# A nanobody at the strand edge of prefoldin subunit 6

A tyrosine on a β-strand of prefoldin subunit 6 met the starting nanobody in two ways: its ring lay against two framework phenylalanines, and its backbone hydrogen-bonded to the third binding loop, CDR3. Every structure and binding verdict here was computed, not measured.

Target sequence: MAEAIQKKLHSEMEKYTQMQKDVSKSMSARQKLEAQLTENNIVKEELGLLESTNTVYKLIGPVLVKQDLDEAKATVTKRLEYINGEIQRYETLLKEMEKKSEQHREVLSSLQQEYQRAQGLTVGKV

Starting nanobody: DVQLVESGGGLVQPGGSLRLSCAASGRISSNYLLGWFRQAPGKEREFIGAISVSDGTTYYALSEYGRFTISRDNSKNTLYLQMNSLRPEDTAVYYCAALRLFLGGSLAAVAYWGQGTLVTVSS

Co-folded model of the target and the binder:
């Protein structure tokens, strides 16, 4: 009885620990995307200051290739749309992870109380 | 601001060589490339090559191979274009330029132009 509860408690603790690692990774990924959003918004504004007579170049390895200004603006706009979509996806994912983390905390609390009862110990919380 | 002054243009025979110089002055920050362009009569200005101020990395136009070499003397703030095996179709006004790298380093735009120096390749 106490041994079975202890195995369950270890299993749930392992799941909770993995959840915390996944949350941390997702928060870090979102933070990197937010930095990319800031950088690409600056690029979009810099491109917006150029006139049709200005020439833009794309760096591809050891080569510079002439880039049409309207195409450069469109590329940055599409990149911003992708980044915003990814940020929103991570926001939704993190909200779902928070719900699951709350559920795991409730399960862990219940198992801890059950384990203490199985050992005949008096617990300060009721 | 950046000021760019080209020199070394002139008349040269086919198969000859010429070295162009560009004296750069003013505030040249690490986010610049210094480069060469040319404009032949009746054609659009075309990129030849550039060198990064920050690390000396060279970039060349996709079509450019072997005859032209870009170098820089950092102590003198001077950009060079060595042109070898010149052909009549190399006749153009050659421009020095400063290209500003956008944040992220994948795009650049010309921020400053020199006045140009004429190179004529004629038999």
């Amino acid at each position: 009885m106490a041994e079975a509860i202890q195995k369950k408690l270890h299993s749930e603790m392992e799941k909770y620990t993995q959840m915390q690692k996944d949350v941390s990774k997702s928060m870090s990924a979102r933070q990197k995307l937010e930095a990319q959003l800031t950088e690409n918004n600056i690029v979009k504004e810099e491109l917006g200051l150029l006139e049709s007579t200005n020439t833009v170049y794309k760096l591809i390895g050891p080569v510079l290739v002439k880039q049409d200004l309207d195409e450069a603006k469109a590329t940055v706009t599409k990149r911003l749309e992708y980044i915003n979509g990814e940020i929103q996806r991570y926001e939704t994912l993190l909200k779902e992870m928070e719900k699951k983390s709350e559920q795991h905390r409730e399960v862990l609390s219940s198992l801890q109380q059950e384990y203490q009862r199985a050992q005949g110990l008096t617990v300060g919380k009721v | 601001d950046v000021q760019l002054v080209e020199s070394g243009g002139g008349l040269v025979q086919p198969g000859g060589s010429l070295r162009l110089s560009c004296a750069a002055s003013g505030r040249i920050s690490s986010n610049y490339l210094l480069g060469w362009f040319r404009q032949a009569p009746g054609k659009e200005r075309e990129f030849i090559g550039a060198i990064s101020v920050s690390d000396g990395t060279t970039y060349y136009a996709l079509s450019e191979y072997g005859r032209f070499t870009i170098s820089r003397d950092n102590s003198k703030n001077t950009l060079y274009l060595q042109m070898n095996s010149l052909r009549p179709e190399d006749t153009a006004v050659y421009y020095c330029a400063a290209l500003r790298l956008f944040l992220g380093g994948s795009l650049a735009a010309v921020a400053y132009w020199g006045q140009g120096t004429l190179v004529t390749v004629s038999s």

Numbering runs sequentially along each chain, not by an antibody scheme. All substitutions were made in the binder, each set on the best design so far, the incumbent.

## 1. Positions 103, 107 and 109

The first design changed Leu103 to Ala, Leu107 to Trp and Ala109 to Ile, all in CDR3. Leu103 had touched target Glu39 and Ile42, Leu107 had met target Lys58, and Ala109 had grazed target Leu50, Thr55 and Val56. With these substitutions engineered in, the target was predicted to find the binder a far tighter partner.

Trp107 reached target Val56 and Lys58 on the strand, Gln67 in a loop, and helical Val43, Ala72, Thr75 and Val76. Ile109 settled against target Leu50 and Val56, while Ala103 kept Ile42. The indole probably filled a largely nonpolar hollow, though its contribution was not isolated. This design became the incumbent.

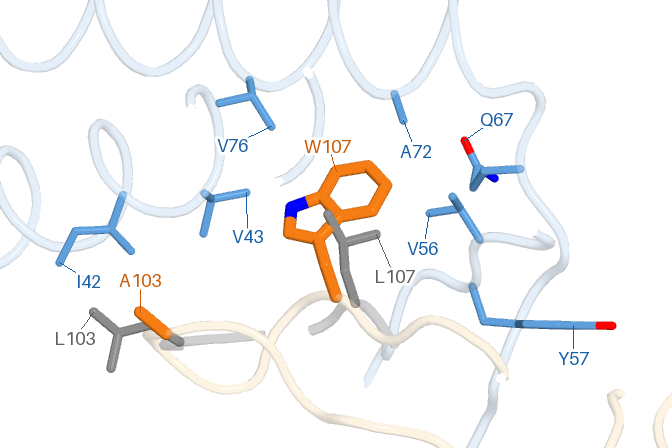
Leu107 to Trp and Leu103 to Ala, old side chains gray and new ones orange, with target Ile42, Val43, Val56 and Val76 in blue. Only one of the repeated predictions is pictured each time, with dashes for its possible hydrogen bonds; the description keeps to bonds found in a majority of the models.

## 2. Positions 59, 101, 104 and 109

Tyr59 to Phe, in CDR2, accompanied Leu101 to Phe, Gly104 to Ala and Ile109 to Val. Tyr59 had covered target Leu59, Pro62 and Leu64; Leu101 had touched target Leu59, and Gly104 had brushed target Glu39. Put simply, the modelled binder stuck less tightly.

Phe59 and Val109 kept their predecessors' partners, but Phe101 and Ala104 found no lasting ones, and binder Tyr60 lost its backbone bond to target Pro62. Poorer seating along the strands may explain the decline.

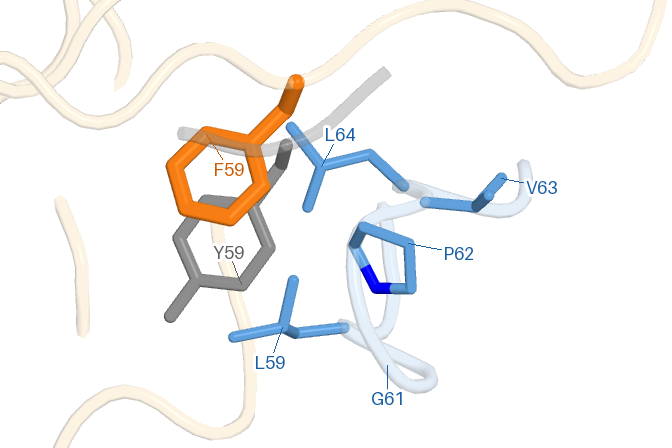
Tyr59 to Phe beside target Leu59, Pro62 and Leu64.

## 3. Positions 102, 105 and 106

This design changed Phe102 to Tyr, Gly105 to Ala and Ser106 to Thr. Phe102 had rested on the target helix at Val43, Glu46 and Leu47; Gly105 had skimmed target Leu59, whose backbone bonded to that of Ser106. The predicted effect on binding was strongly detrimental.

Tyr102 hydrogen-bonded to target Glu46 but left Leu47, and Ala103 lost target Ile42. Ala105 and Thr106 added no contacts. In this setting, the new bond apparently did not repay the lost nonpolar packing.

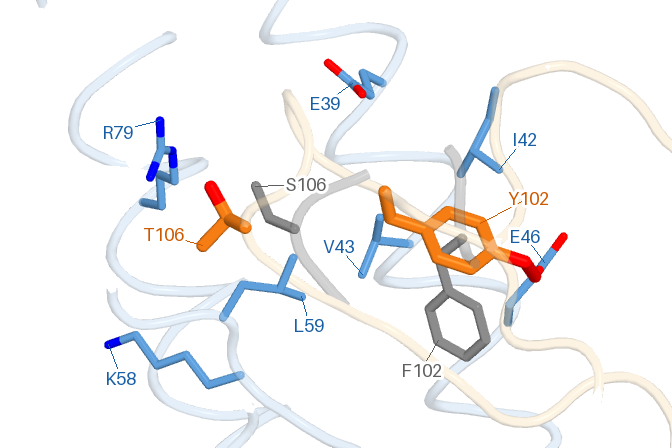
Phe102 to Tyr and Ser106 to Thr with target Val43, Glu46, Lys58 and Leu59.

## 4. Positions 59, 102, 104 and 106

Tyr59 to Asn, Phe102 to Tyr, Gly104 to Asn and Ser106 to Leu altered residues facing both the target's strands and its Glu39–Leu47 helix. With these in place, predicted binding fell steeply.

No reliable arrangement of the complex emerged. Removing the ring that covered target Pro62 and Leu64 was one plausible cause.

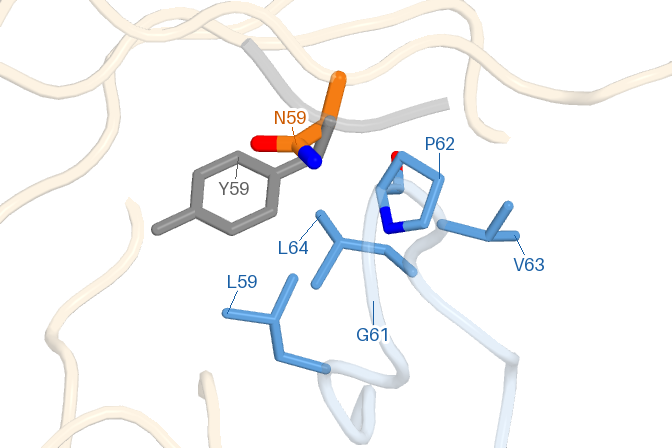
Tyr59 to Asn near target Leu59, Pro62 and Leu64.

## 5. Positions 103, 105, 107 and 109

Ala103 to Phe and Gly105 to Asp joined Trp107 to Glu and Ile109 to Asn. Ala103 had touched target Ile42, while Trp107 and Ile109 had shared target Val56. By the model's reckoning, the variant was a far weaker binder than the incumbent.

Its placement was uncertain. Polar groups are costly to strip of water and probably suited these nonpolar surfaces poorly.

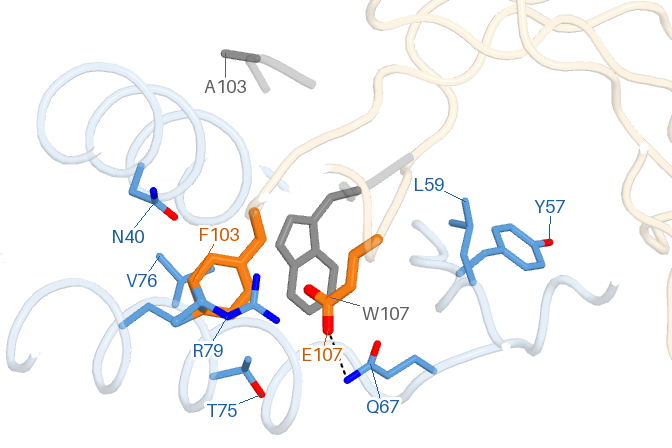
Trp107 to Glu and Ala103 to Phe with target Asn40, Tyr57, Val76 and Arg79.

## 6. Positions 102, 106 and 107

Phe102 to Leu, Ser106 to Glu and Trp107 to Glu changed the residues at the target's helix, strand edge and hollow, respectively. The computed verdict on binding: worsened.

Leu102 preserved the helix contacts, and both glutamates formed salt bridges with target Lys58 and Arg79. Glu107, however, retained only target Val56 as a packing partner. Charge pairing seemingly could not replace a buried indole.

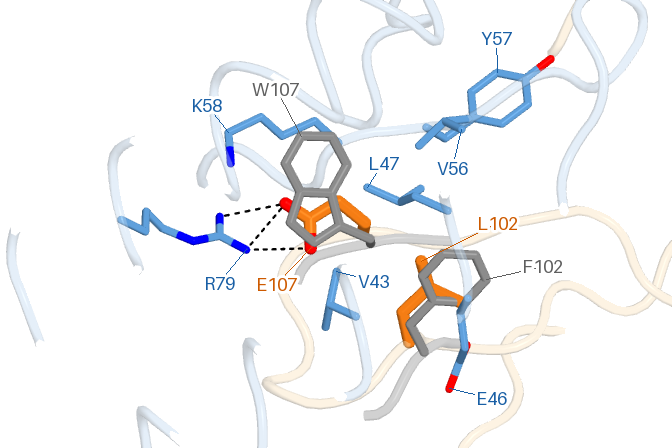
Trp107 to Glu and Phe102 to Leu with target Val43, Leu47, Lys58 and Arg79.

## 7. Positions 103, 106 and 107

Ala103 to Leu and Trp107 to Leu restored the starting residues beside target Ile42 and in the hollow, while Ser106 to Pro altered the partner of target Leu59. So engineered, the binder was expected to be a far looser partner for the target.

Pro106 kept the backbone bond, and Leu103 met target Glu39. Leu107 reached only target Val56 and Lys58, suggesting that the hollow required size as well as hydrophobicity.

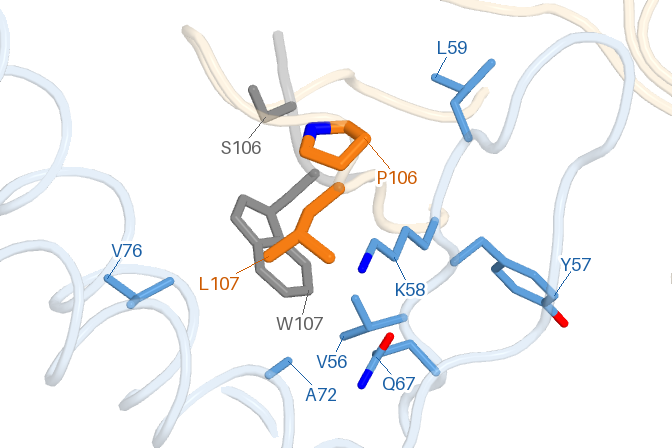
Trp107 to Leu and Ser106 to Pro with target Val56, Lys58, Leu59 and Val76.

## 8. Positions 102, 107, 109 and 110

Phe102 to Leu, Trp107 to Pro and Ile109 to Ala came with Val110 to Ile. The first three had covered the surface around target Val43 and Val56; Val110 had lightly met target Thr55 and Tyr57. Put simply, the binder was predicted to stick much less tightly.

The model could not place it with assurance. Shrinking three nonpolar side chains together probably removed too much packing.

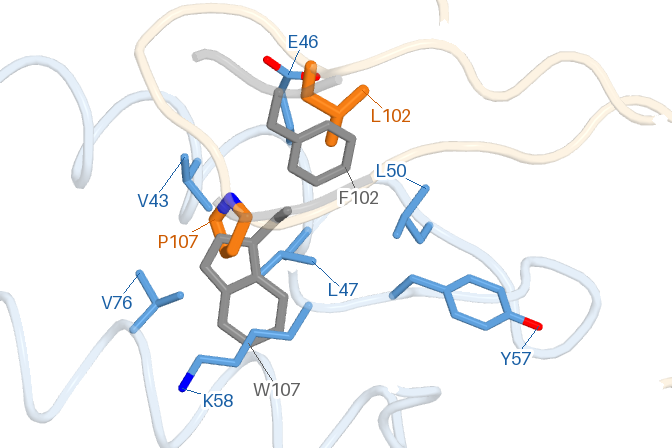
Trp107 to Pro and Phe102 to Leu, laid onto the earlier design's pose, with target Val43, Leu47 and Val76.

## 9. Positions 100, 103 and 108

This design changed Arg100 to Thr, Ala103 to Gly and Ala108 to Leu. Arg100 had formed a salt bridge with target Glu46, and Ala108 a backbone bond with target Tyr57. The modelled effect on binding was severely detrimental.

No dependable contacts could be read. Threonine could not supply the charge, and leucine may have crowded the strand pairing.

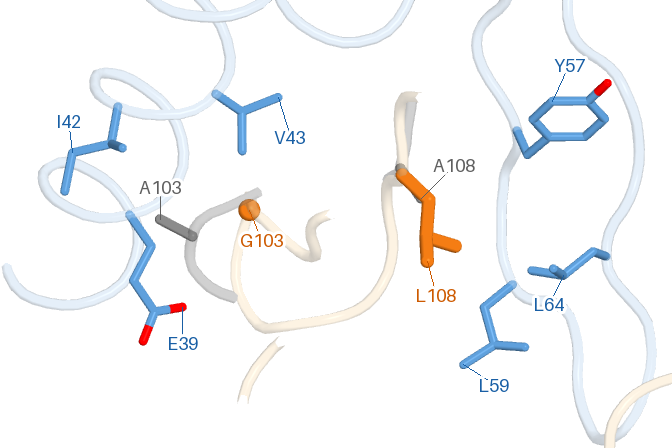
Ala108 to Leu and Ala103 to Gly with target Ile42, Tyr57 and Leu64.

## 10. Positions 59, 106 and 107

Tyr59 to Met and Ser106 to Val replaced two neighbours of target Leu59, and Trp107 to Glu replaced the hollow's occupant. With these in place, computed binding fell.

Met59 lacked the contact with target Leu64, although Val106 gained one with target Lys58. Glu107 touched target Val56 and paired with Arg79, which again seemed poor compensation for the indole.

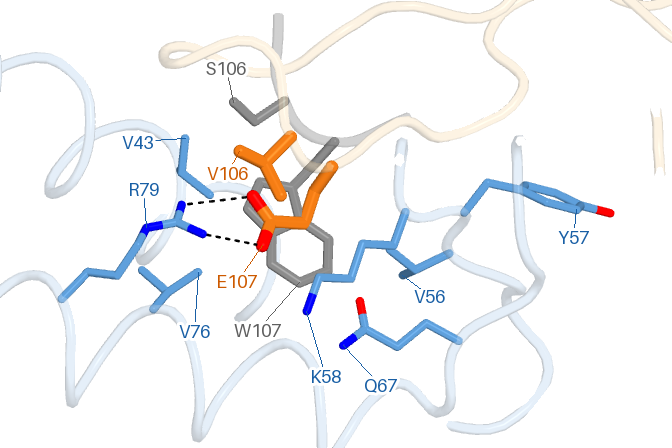
Trp107 to Glu and Ser106 to Val with target Val56, Lys58 and Arg79.

## 11. Positions 33, 59 and 102

Leu33 to Met, in CDR1, accompanied Tyr59 to Ser and Phe102 to Lys. Leu33 and Tyr59 had shared target Leu64, and Phe102 had lain on the helix. The model reckoned this variant a much weaker binder than the incumbent.

Its bound geometry remained unresolved, perhaps because aromatic cover was removed from two separate patches.

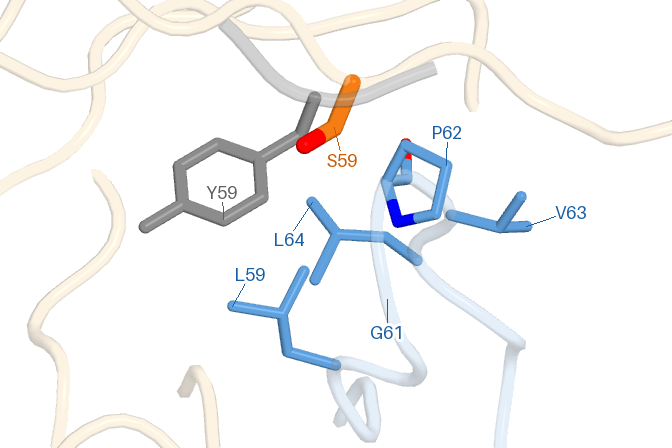
Tyr59 to Ser beside target Leu59, Pro62 and Leu64.

## 12. Positions 99, 104, 108 and 110

Leu99 to Trp, Gly104 to His, Ala108 to Lys and Val110 to Leu each added bulk. Leu99 had grazed target Tyr57 and Leu64; of the four, only Ala108 had made a firm contact, through its backbone. The predicted verdict on binding: greatly worsened.

No trustworthy complex resulted. Crowding near target Tyr57 was possible, but no single substitution could be blamed.

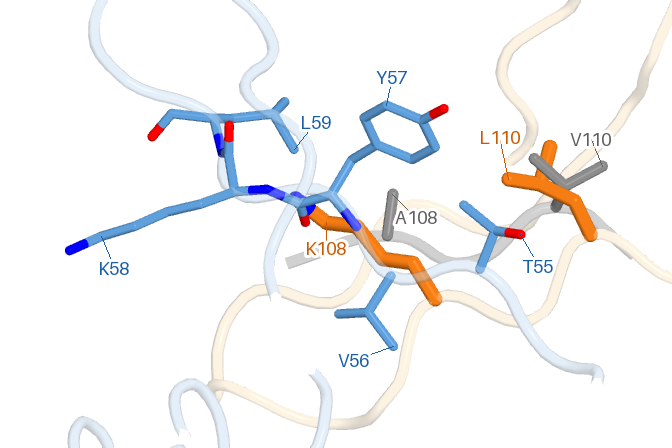
Val110 to Leu and Ala108 to Lys, laid onto the earlier design's pose, along target Thr55 through Leu59.

## 13. Positions 103, 106 and 109

Ala103 to Gly, Ser106 to Tyr and Ile109 to Ser altered the partners of target Ile42, Leu59, and the Leu50–Val56 patch, respectively. With these engineered in, the target was predicted to find the binder a looser partner.

Tyr106 kept the backbone bond, but Gly103 lost target Ile42 and Ser109 lost target Val56. Trp107 exchanged target Gln67 and Thr75 for Leu47, hinting that its neighbours helped to position it.

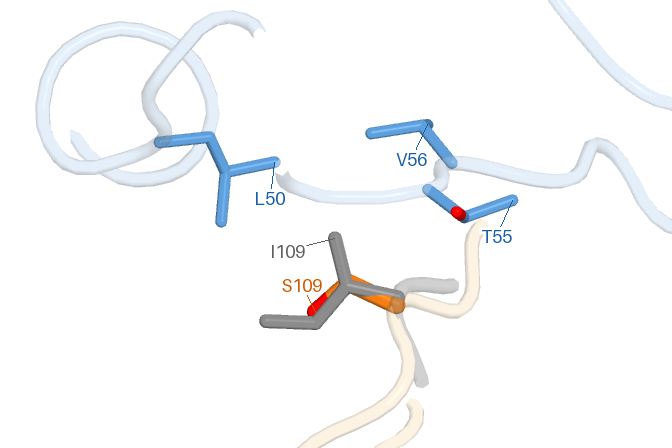
Ile109 to Ser with target Leu50, Thr55 and Val56.

## 14. Positions 102, 104, 105 and 106

Phe102 to Tyr, Gly104 to His, Gly105 to Ala and Ser106 to Thr were combined. Phe102 had held the helix and Ser106 the strand, while the glycines had only skimmed target Glu39 and Leu59. Put simply, the modelled binder stuck more tightly, and it became the incumbent.

His104 lay against target Ala35, Gln36 and Glu39, and Ala105 against Glu39 and Asn40. The backbone of binder residues 103 to 105 hydrogen-bonded to that same glutamate. Tyr102 bonded to target Glu46, and Thr106 to target Lys58. Binder Leu33 and Leu101 lost their contacts, and Ile109 shifted to target Glu46.

Only His104 distinguished this sequence from design 3, so it made the difference in this background, probably by settling the loop around target Glu39. It had not rescued design 12.

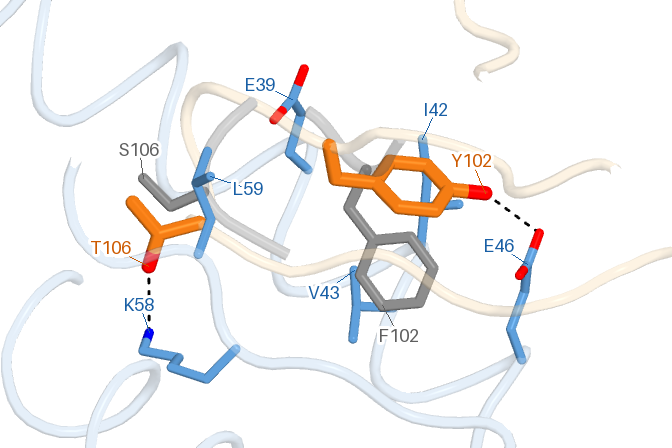
Phe102 to Tyr and Ser106 to Thr, the old binder laid onto the new pose, with target Glu39, Glu46 and Lys58.

## 15. Positions 102, 105, 106 and 109

Tyr102 to Leu, Ala105 to Asp, Thr106 to Gly and Ile109 to Asn replaced residues engaging target Glu39, Glu46 and Lys58. The computed effect on binding was strongly detrimental.

The binder's position could not be established. Asp105 may have repelled target Glu39, while the hydrogen-bonding hydroxyls at binder positions 102 and 106 were gone.

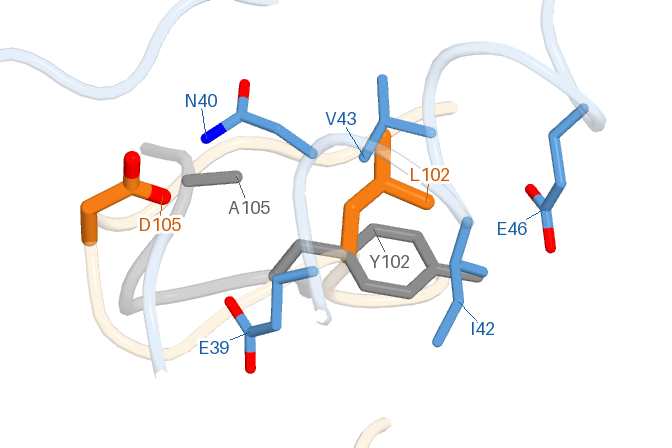
Tyr102 to Leu and Ala105 to Asp, laid onto the earlier design's pose, with target Glu39, Asn40 and Glu46.

## What the predictions favored

Design 14, which carried forward the substitutions of design 1, was best overall. It was predicted to bind far better than the start, with moderate confidence in its interface.

Final nanobody: DVQLVESGGGLVQPGGSLRLSCAASGRISSNYLLGWFRQAPGKEREFIGAISVSDGTTYYALSEYGRFTISRDNSKNTLYLQMNSLRPEDTAVYYCAALRLYAHATWAIVAYWGQGTLVTVSS

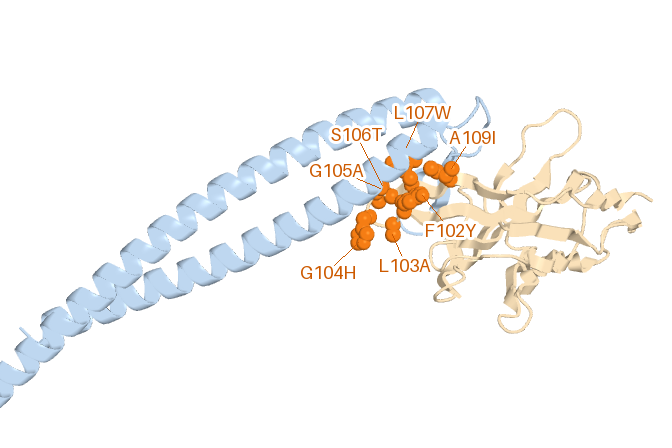
The final complex, target pale blue and binder pale orange, with side chains that differ from the start as orange spheres.

The predictions favored a CDR3 whose backbone at 106, 108 and 110 paired with the target strand, with tryptophan at 107 in the hollow, small alanine at 108 and nonpolar isoleucine at 109. Along the helix, they favored Arg100 opposite target Glu46, and His104 with Ala105 around target Glu39. Tyr102 and Thr106 appeared in an improved design only alongside that histidine. Binder Phe37, Phe47 and Tyr59 supplied aromatic cover around target Tyr57 and Leu64, and binder Glu44 paired with target Lys66, although the framework was never varied.

Because substitutions came in groups, the cautions remained inferences. The predictions disfavored smaller or acidic residues at 107 even when salt bridges formed, bulk at 108, polar residues at 109, aspartate at 105, and loss of the rings at 59 and 102.